# Substitutions in a minibinder against a Bacilli acetyltransferase

The target is an acetyltransferase from Bacilli.

Target sequence: MDYVINNLLPSHEALQELYLSVGWHIYVARNKNMQLLLKNAYTYVTAWHDEQLIGLCRVISDGLTIAYIQDILIRPEFQNKGLGSHLIKDISQQLEGMRQIVLITDATSETIAFYKANQLKVLDE

Starting binder sequence: MSILYIFLDALEELGLDVAEFASSRPSEKEAEELKKAFERAAEERGYTVVSFKIKEVELGGKKYFVLIASFRRKGSSEPPDEFIFIWRPKQ

Folding the sequences together gives this model.
């Protein structure tokens, strides 16, 4: 499979297409400038096939102790070909030394709120 | 070293990538196989698995799986490092 992973910032339109391709319509409906999801992230990586955005992973972090990997999005036709693991491997070097890592592949306001509201309960049980 | 490599090594041992796992509904047997893979991957990197569990939770009428694992560097008295993964299984 021919793809490249880099840190190029996709256009707003390319991001809309990627999020819609995986069924994440609420992100598209709620964000007039989707580039801000990446610009305001601690870090991100993007995957490209023939200049088409086919995948994305973004991280929210204090840069010191905890990292939230909120989005691993891959166009359906490129899934199950190792791209997800490749995206995570590429990001992992930037997360060295962090003691807590949270990965959410269906990151919605609901799943993020669930984690935050139940953090101590889940970890204690 | 990032504890993410433990997760990636464990999936690789089982022939899975992140996307395959992130759409899965693991059986008890598959969860135990993953735990063992985590233990082997952690050992190779100088860690011990302190806890490992997979739970199904329901939120807003949707079902999710939550994997919670913690790891301690061998010989360390520091609190364990934590890895948490939340995903929605594919129907």
């Amino acid at each position: 499979m021919d793809y490249v992973i880099n840190n190029l910032l996709p256009s707003h339109e390319a991001l809309q297409e990627l999020y819609l391709s995986v069924g994440w319509h609420i992100y598209v409906a709620r964000n007039k400038n989707m580039q801000l999801l990446l610009k305001n992230a601690y870090t991100y990586v993007t995957a490209w096939h023939d200049e088409q955005l086919i995948g994305l992973c973004r991280v929210i972090s204090d840069g010191l102790t905890i990292a939230y990997i909120q989005d691993i999005l891959i166009r359906p036709e490129f899934q199950n070909k190792g791209l997800g693991s490749h995206l995570i491997k590429d990001i992992s070097q930037q997360l060295e030394g962090m003691r807590q890592i949270v990965l959410i592949t269906d990151a919605t306001s609901e799943t993020i709120a669930f984690y935050k509201a139940n953090q101590l309960k889940v970890l204690d049980e | 070293m990032s504890i993410l490599y433990i997760f990636l090594d464990a999936l690789e041992e089982l022939g899975l990538d992140v996307a395959e796992f992130a759409s899965s509904r693991p059986s008890e047997k598959e969860a135990e196989e993953l735990k063992k893979a985590f233990e082997r991957a952690a050992e190779e990197r100088g860690y011990t698995v302190v806890s490992f569990k997979i739970k199904e939770v329901e939120l807003g009428g949707k079902k999710y799986f939550v994997l919670i694992a913690s790891f301690r560097r061998k010989g360390s008295s520091e609190p364990p490092d934590e890895f948490i993964f939340i995903w929605r299984p594919k129907q």

All structures and binding outcomes here are computed predictions, not measurements.

## 1. E20H and I84M

Is the E20H/I84M variant predicted to bind more strongly than the starting design?

Result: No, about equally. Binder position 20, in helix 2, only grazes target N80 with either side chain. On binder strand 3, M84 keeps the backbone hydrogen bonds to target I101 and L103 and still rests on Y115, though it leaves V102. The strand pairing survives, which may explain the tolerance. The starting design remains the current lead.

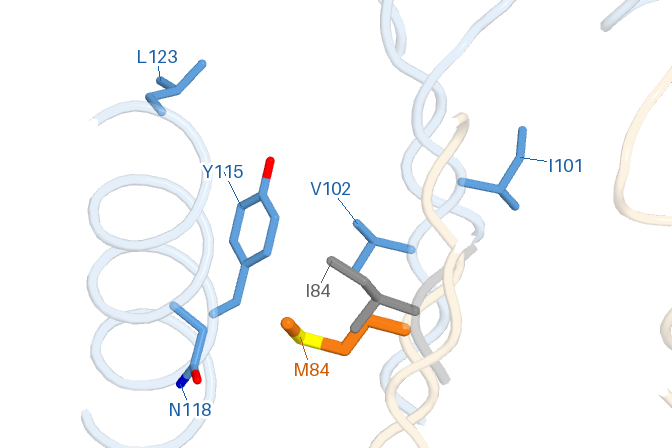
I84M near target I101, V102 and Y115, with the old side chain gray, the new one orange and target residues blue. Each close-up shows one of several predicted models, with close polar atoms joined by dashes; a bond that most other predictions lack is treated as absent in the text.

## 2. D81P, E82R and F85H

How do D81P, E82R and F85H alter predicted recognition of the target?

Result: Recognition worsens greatly. All three lie on binder strand 3, where D81 forms a salt bridge with target R99, E82 hydrogen-bonds to R99, Q100 and I101, and F85 lies against L103 and T105. The variant cannot be placed reliably, so its contacts are unknown. Proline may distort the strand, and arginine may repel target R99, but neither effect is isolated.

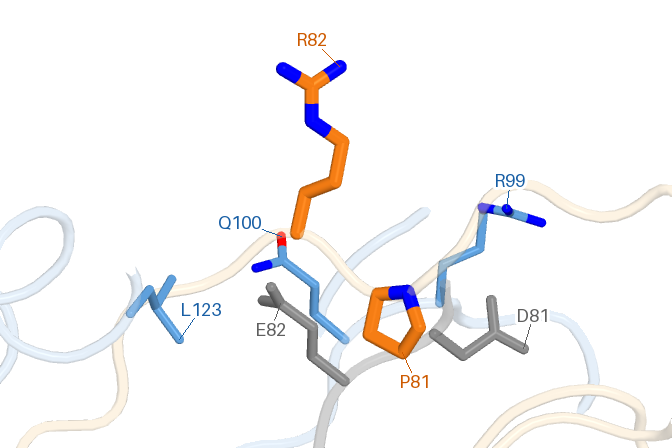
E82R and D81P beside target R99, Q100 and L123, with the variant overlaid on the earlier design's pose.

## 3. E20D and F83M

Is predicted binding worse or better with E20D and F83M?

Result: Neither; it is about the same. Binder D20 stays at the fringe, near target N80. On strand 3, M83 keeps the phenylalanine's contact with target L103 but loses I101, and binder F7 also leaves L103. A flexible hydrophobic side chain seems an adequate replacement for the ring.

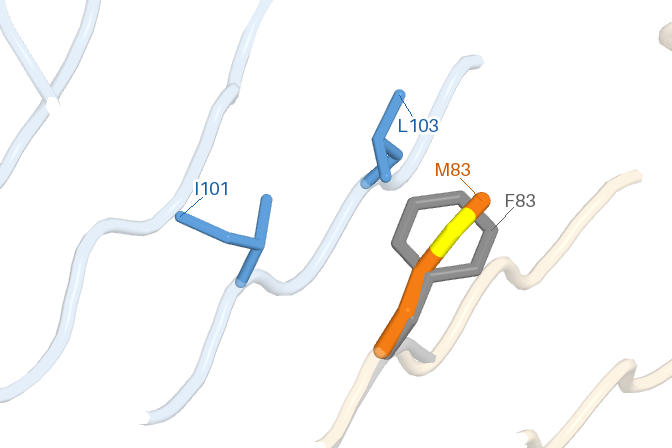
F83M next to target I101 and L103.

## 4. E82Y

In the model, does E82Y tighten or loosen the complex?

Result: Neither; the modelled complex is about as tight. The tyrosine trades a hydrogen bond to target Q100 for packing against L123, while its backbone still pairs with R99 and I101. The glutamate's negative charge therefore appears dispensable.

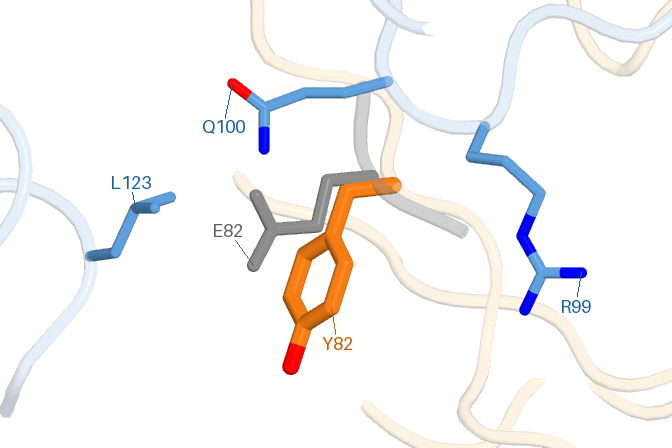
E82Y among target R99, Q100 and L123.

## 5. L59Y

Is the L59Y variant's predicted binding stronger or weaker?

Result: Stronger. On binder strand 1, leucine touches only target F114, whereas tyrosine spreads across A113, F114 and A117. The broad ring plausibly covers this nonpolar patch better. Elsewhere, binder K55 gains hydrogen bonds to the backbone of target K121 and V122, while binder I86 loses its pairing with T105. This variant becomes the current lead.

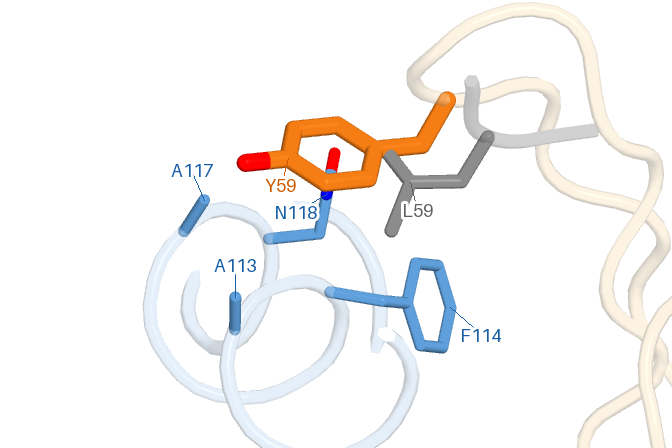
L59Y by target A113, F114, A117 and N118, with the old binder overlaid on the new pose.

## 6. L4F, Y64D and E82D

What effect do L4F, Y64D and E82D have on predicted affinity?

Result: Affinity decreases sharply. In binder helix 1, F4 still meets target I69, I88 and S92 but loses I101. On strand 2, D64 exchanges packing on target T111 and F114 for a hydrogen bond to Y115. Binder D82 keeps the glutamate's hydrogen bonds. A bulky ring at 4 or a charge beside the aromatic patch could be responsible; the variant cannot separate them.

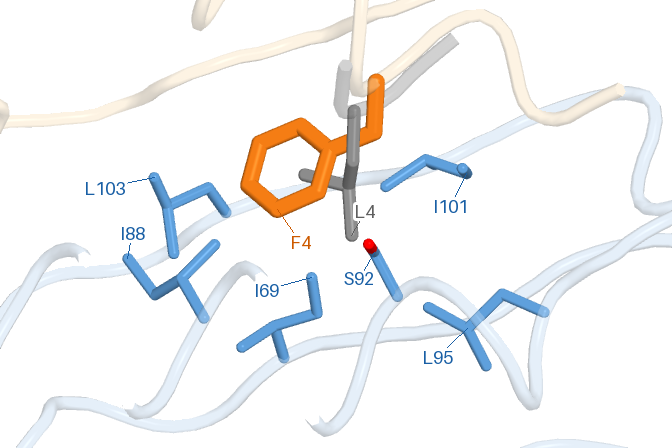
L4F amid target I69, I88, S92 and I101.

## 7. D17T and A19Q

Is the D17T/A19Q variant predicted to be a stronger binder than the current lead?

Result: No, weaker. Binder loop residue D17 touches target G82 and hydrogen-bonds to S85, whereas T17 merely brushes N80. In helix 2, Q19 reaches target Q79, but neighbouring binder V18 loses its contact with G84 and its backbone bond to S85. Losing this hold on the start of a target helix probably outweighs the gain, though neither substitution is tested alone.

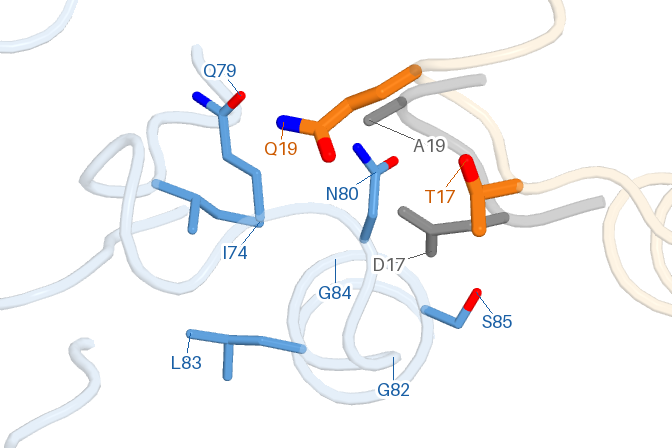
D17T and A19Q near target Q79, N80, G82, G84 and S85.

## 8. A19E and D81E

How do A19E and D81E change the way the binder is predicted to recognise the target?

Result: Recognition improves. Binder A19 scarcely reaches target N80, but the longer glutamate hydrogen-bonds to its backbone and lies against I74. Binder E81 stays against target R99 without the former salt bridge, and binder M1 gains contacts with target L95, E96 and M98. The added reach at 19 is a plausible cause, but the credit belongs to the pair. Both substitutions pass into the new current lead.

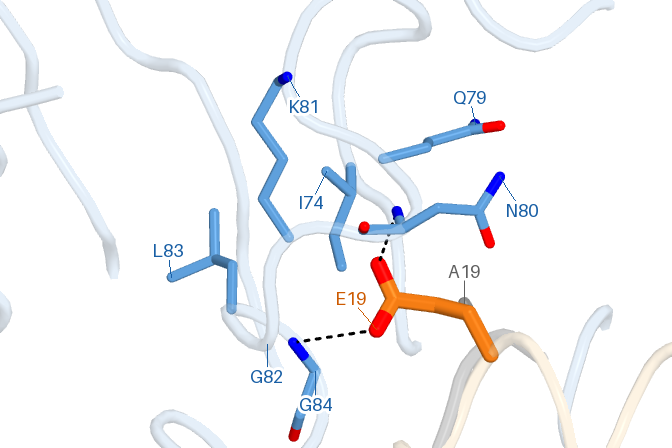
A19E beside target I74, Q79, N80 and G84.

## 9. Y59H, K62R and I84V

Is binding expected to be worse or better with Y59H, K62R and I84V?

Result: Neither; it is essentially unchanged. Binder H59 keeps target F114 and replaces the A113 and A117 contacts with a hydrogen bond to N118. On strand 2, R62 preserves the salt bridge to target E110. Binder V84 retains its strand pairing and target V102, swapping Q100 and L123 for Y115. Each replacement keeps part of its predecessor's role.

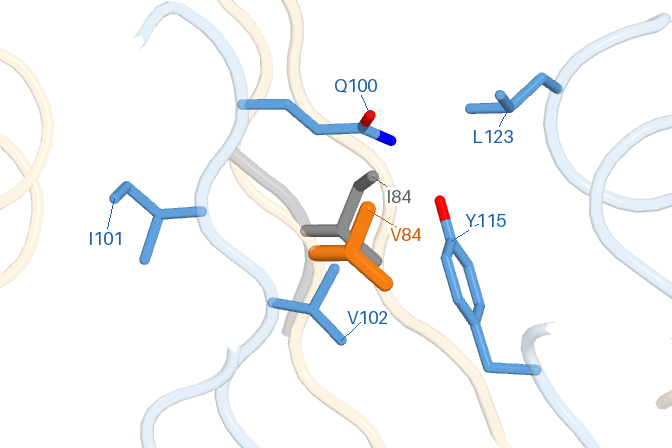
I84V with target Q100, V102, Y115 and L123.

## 10. K62R

Does K62R alone tighten or loosen the modelled complex?

Result: Neither, to any clear degree. Binder K62 lies against target E110 and forms a salt bridge with it, while R62 here hardly reaches it. Since the bridge disappears without an evident cost, it probably contributes little.

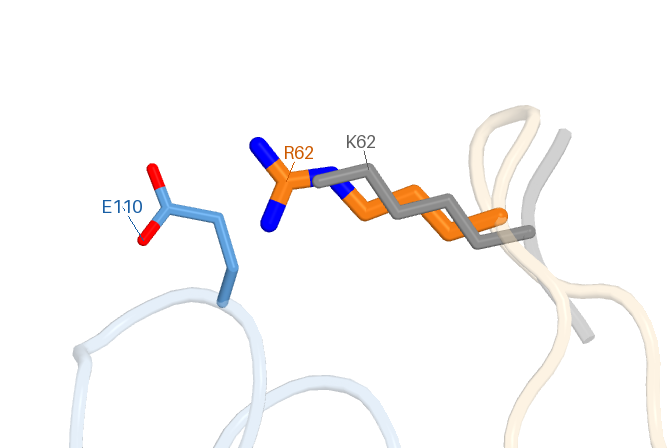
K62R next to target E110.

## 11. I84V

With I84V alone, is predicted binding stronger or weaker?

Result: Neither; about equal. The shorter valine again gives up target Q100 and L123, picks up Y115, and keeps V102 and the backbone bonds to I101 and L103. As methionine is also tolerated, binder position 84 seems to accept hydrophobic side chains of several shapes.

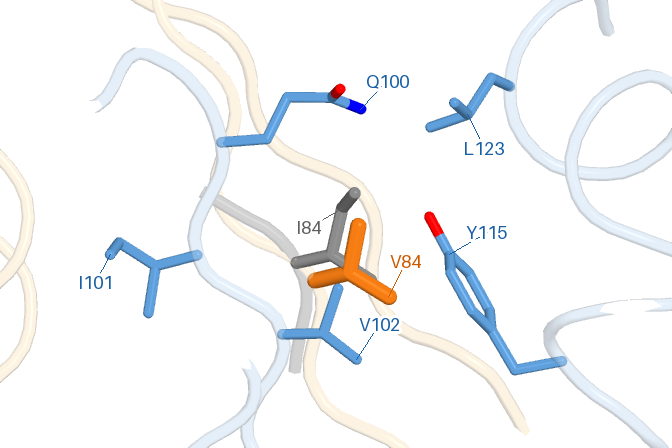
I84V alongside target I101, V102, Y115 and L123.

## 12. Y64N

What does Y64N do to the computed affinity?

Result: Affinity decreases. Binder Y64 rests on target T111 and F114, but the small polar asparagine finds no lasting partner. Binder V57 also loses target F114, and Y59 loses A113. In this lead, the ring at 64 appears to support the packing of neighbouring residues as well as its own.

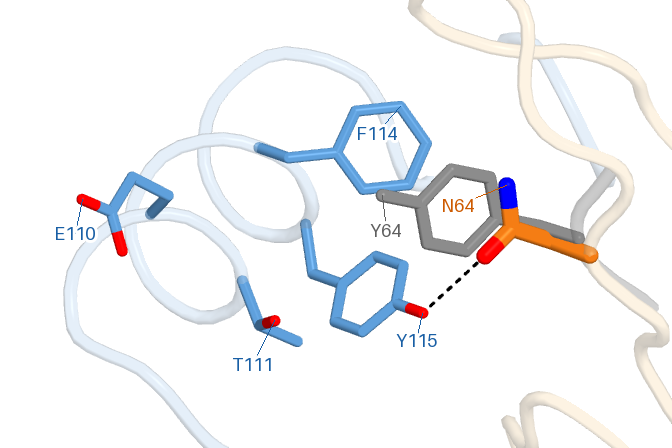
Y64N near target T111, F114 and Y115.

## 13. Y59H, Y64N and F85M

Is the Y59H/Y64N/F85M variant a stronger predicted binder than the current lead?

Result: Yes, stronger. Binder H59 retains only target F114, N64 now hydrogen-bonds to target D106, and M85 keeps L103 while releasing T105. Binder E19 gains target Q79 and K55 bonds to the L123 backbone, although M1 loses its contacts.

Y64N is unfavorable alone, so its effect evidently depends on its companions, which may let it reach a polar partner. The contacts do not fully explain the gain, and no single substitution can claim it. All three enter the new current lead.

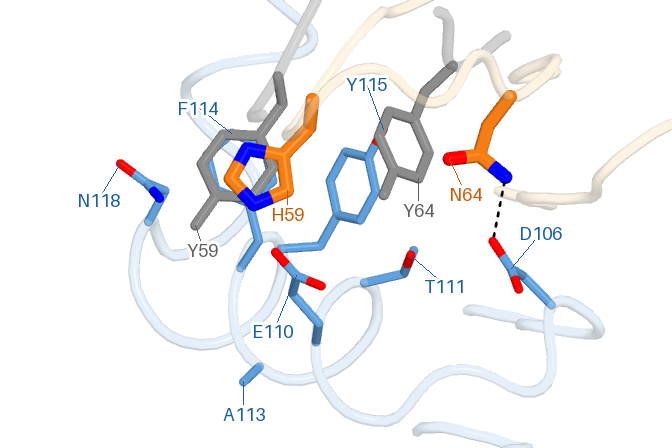
Y59H and Y64N among target D106, T111, F114 and Y115.

## 14. F7V, V57N and I84K

How do F7V, V57N and I84K affect modelled recognition of the target?

Result: Recognition worsens, and the binder shifts position. In binder helix 1, V7 no longer reaches target L103, and on strand 1, N57 loses Y115. Binder K84 keeps its backbone pairing and target V102 but leaves L120 and L123, while H59 comes away from F114. Each substitution shrinks a nonpolar side chain or makes it polar, so the loss may be cumulative.

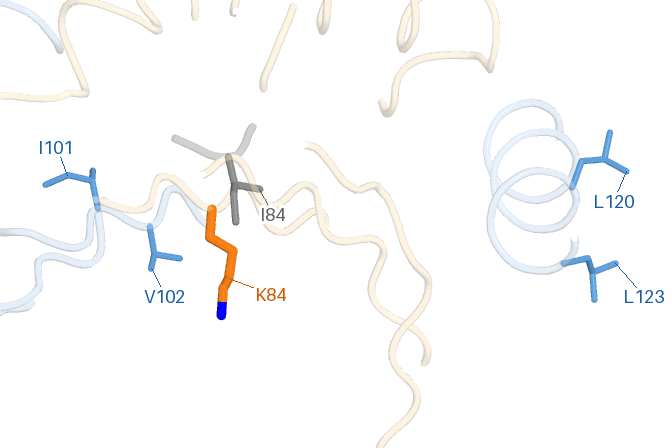
I84K by target V102, L120 and L123.

## 15. L4V, M85I and R88Q

Is predicted binding worse or better with L4V, M85I and R88Q?

Result: Neither; it stays about level. Binder V4 keeps target S92 and I101 but falls short of I69 and I88. Binder I85 touches target T105 as well as L103. In the loop after strand 3, Q88 stays against target D106 without the arginine's salt bridge. The losses may be minor, or offset by gains such as a hydrogen bond from binder N64 to target Y115.

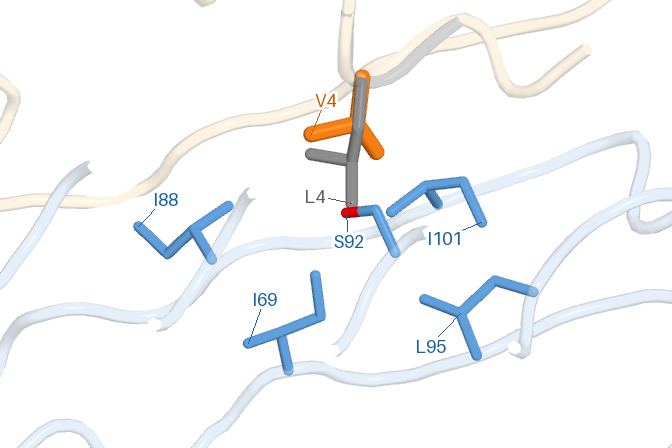
L4V facing target I69, I88, S92 and I101.

## 16. K62R

On the current lead, does K62R tighten or loosen the modelled complex?

Result: Neither; it is much the same. Binder K62 now only skims target T108 and E110, and arginine settles against T108. That extra contact brings no clear benefit, consistent with a peripheral position.

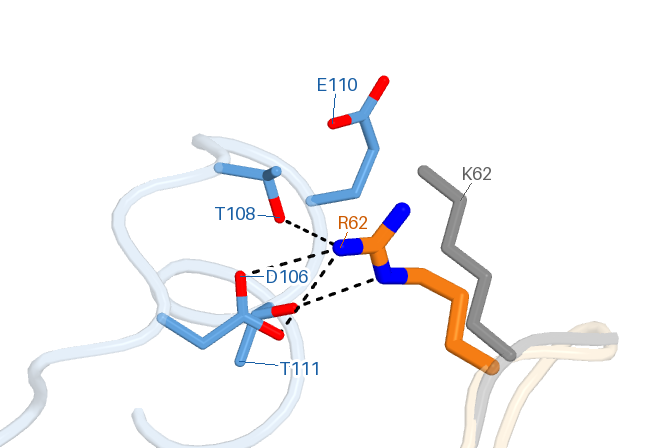
K62R near target T108 and E110.

## 17. V57I

Is the V57I variant expected to bind more strongly or more weakly?

Result: Neither; about equally. Binder V57 touches target Y115, while the slightly larger isoleucine touches F114 instead. Exchanging one aromatic partner for its neighbour appears to be an even trade.

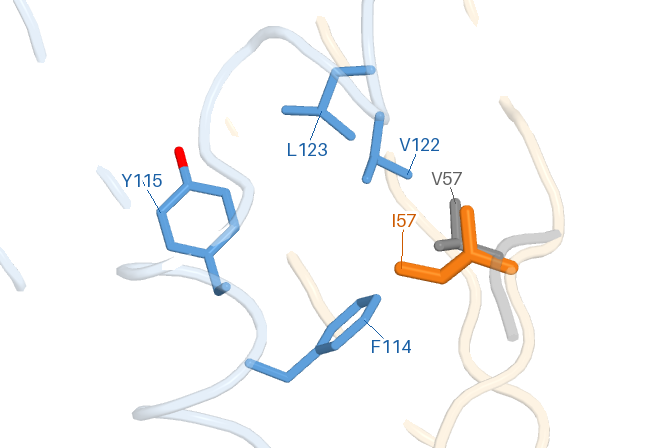
V57I beside target F114 and Y115.

## 18. E19G and I86N

How do E19G and I86N affect predicted affinity?

Result: Affinity decreases. With no side chain, binder G19 loses target I74, Q79 and G84 and the hydrogen bond to the N80 backbone. On strand 3, N86 keeps its pairing with target L103 and T105 and adds a hydrogen bond to Y115, but loses I104. Binder K55 also leaves target L123. The new polar contact apparently cannot repay these losses, though the two substitutions are not separated.

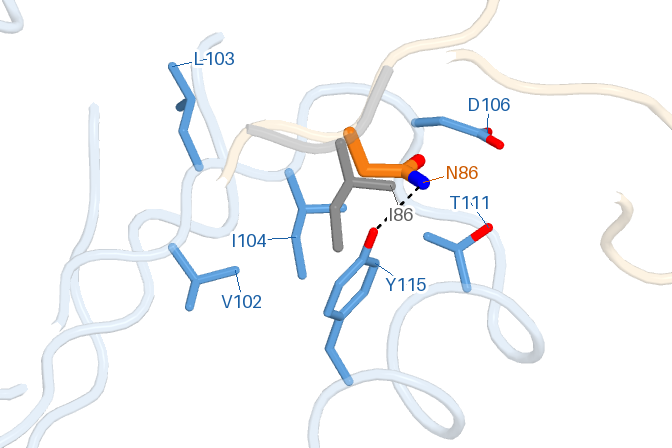
I86N among target L103, I104 and Y115.

## What this target wants from a binder

The best design overall is variant 13, predicted to bind far better than the starting design. It carries A19E, L59H (by way of tyrosine), Y64N, D81E and F85M.

Final binder sequence: MSILYIFLDALEELGLDVEEFASSRPSEKEAEELKKAFERAAEERGYTVVSFKIKEVEHGGKKNFVLIASFRRKGSSEPPEEFIMIWRPKQ

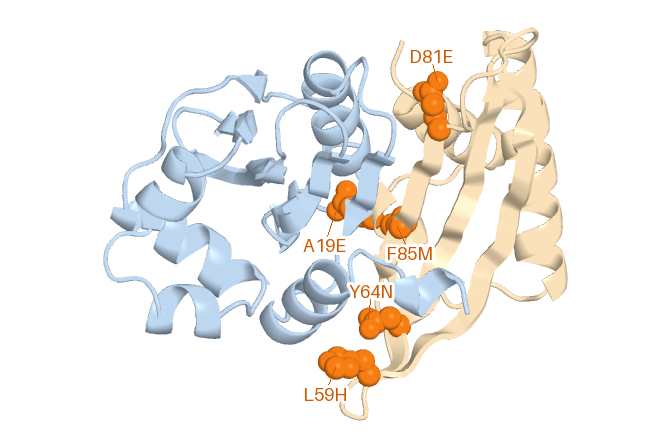
The final complex, with the target pale blue, the binder pale orange and side chains that differ from the start as orange spheres.

The predictions favor an intact binder strand 3, with the backbones of residues 82, 84 and 86 paired along target R99 to T105. Positions 83 to 86 suit hydrophobic side chains, covering target I101 to I104 and reaching Y115 and L123. In helix 1, binder L4, Y5, F7 and L8 cover the surface around target I88, S92 and L103, and an aliphatic residue suits position 4.

The models also favor binder D17, V18 and E19 against the target segment from Q79 to S85, with acidic side chains available for hydrogen bonding. Near target F114 and Y115, they favor valine or isoleucine at binder 57 and tyrosine or histidine at 59. Position 64 depends on context: tyrosine supplies packing, while asparagine is favored only in the company of H59 and M85. Binder positions 20 and 62 seem to matter little, and individual salt bridges appear expendable.

The predictions disfavor combinations that put proline and positive charge near target R99, make binder 57, 84 or 86 polar, shrink 7, strip the carboxylate from 17 or 19, or join a bulky ring at 4 with aspartate at 64. These warnings come from grouped substitutions, so the cost of each alone remains uncertain.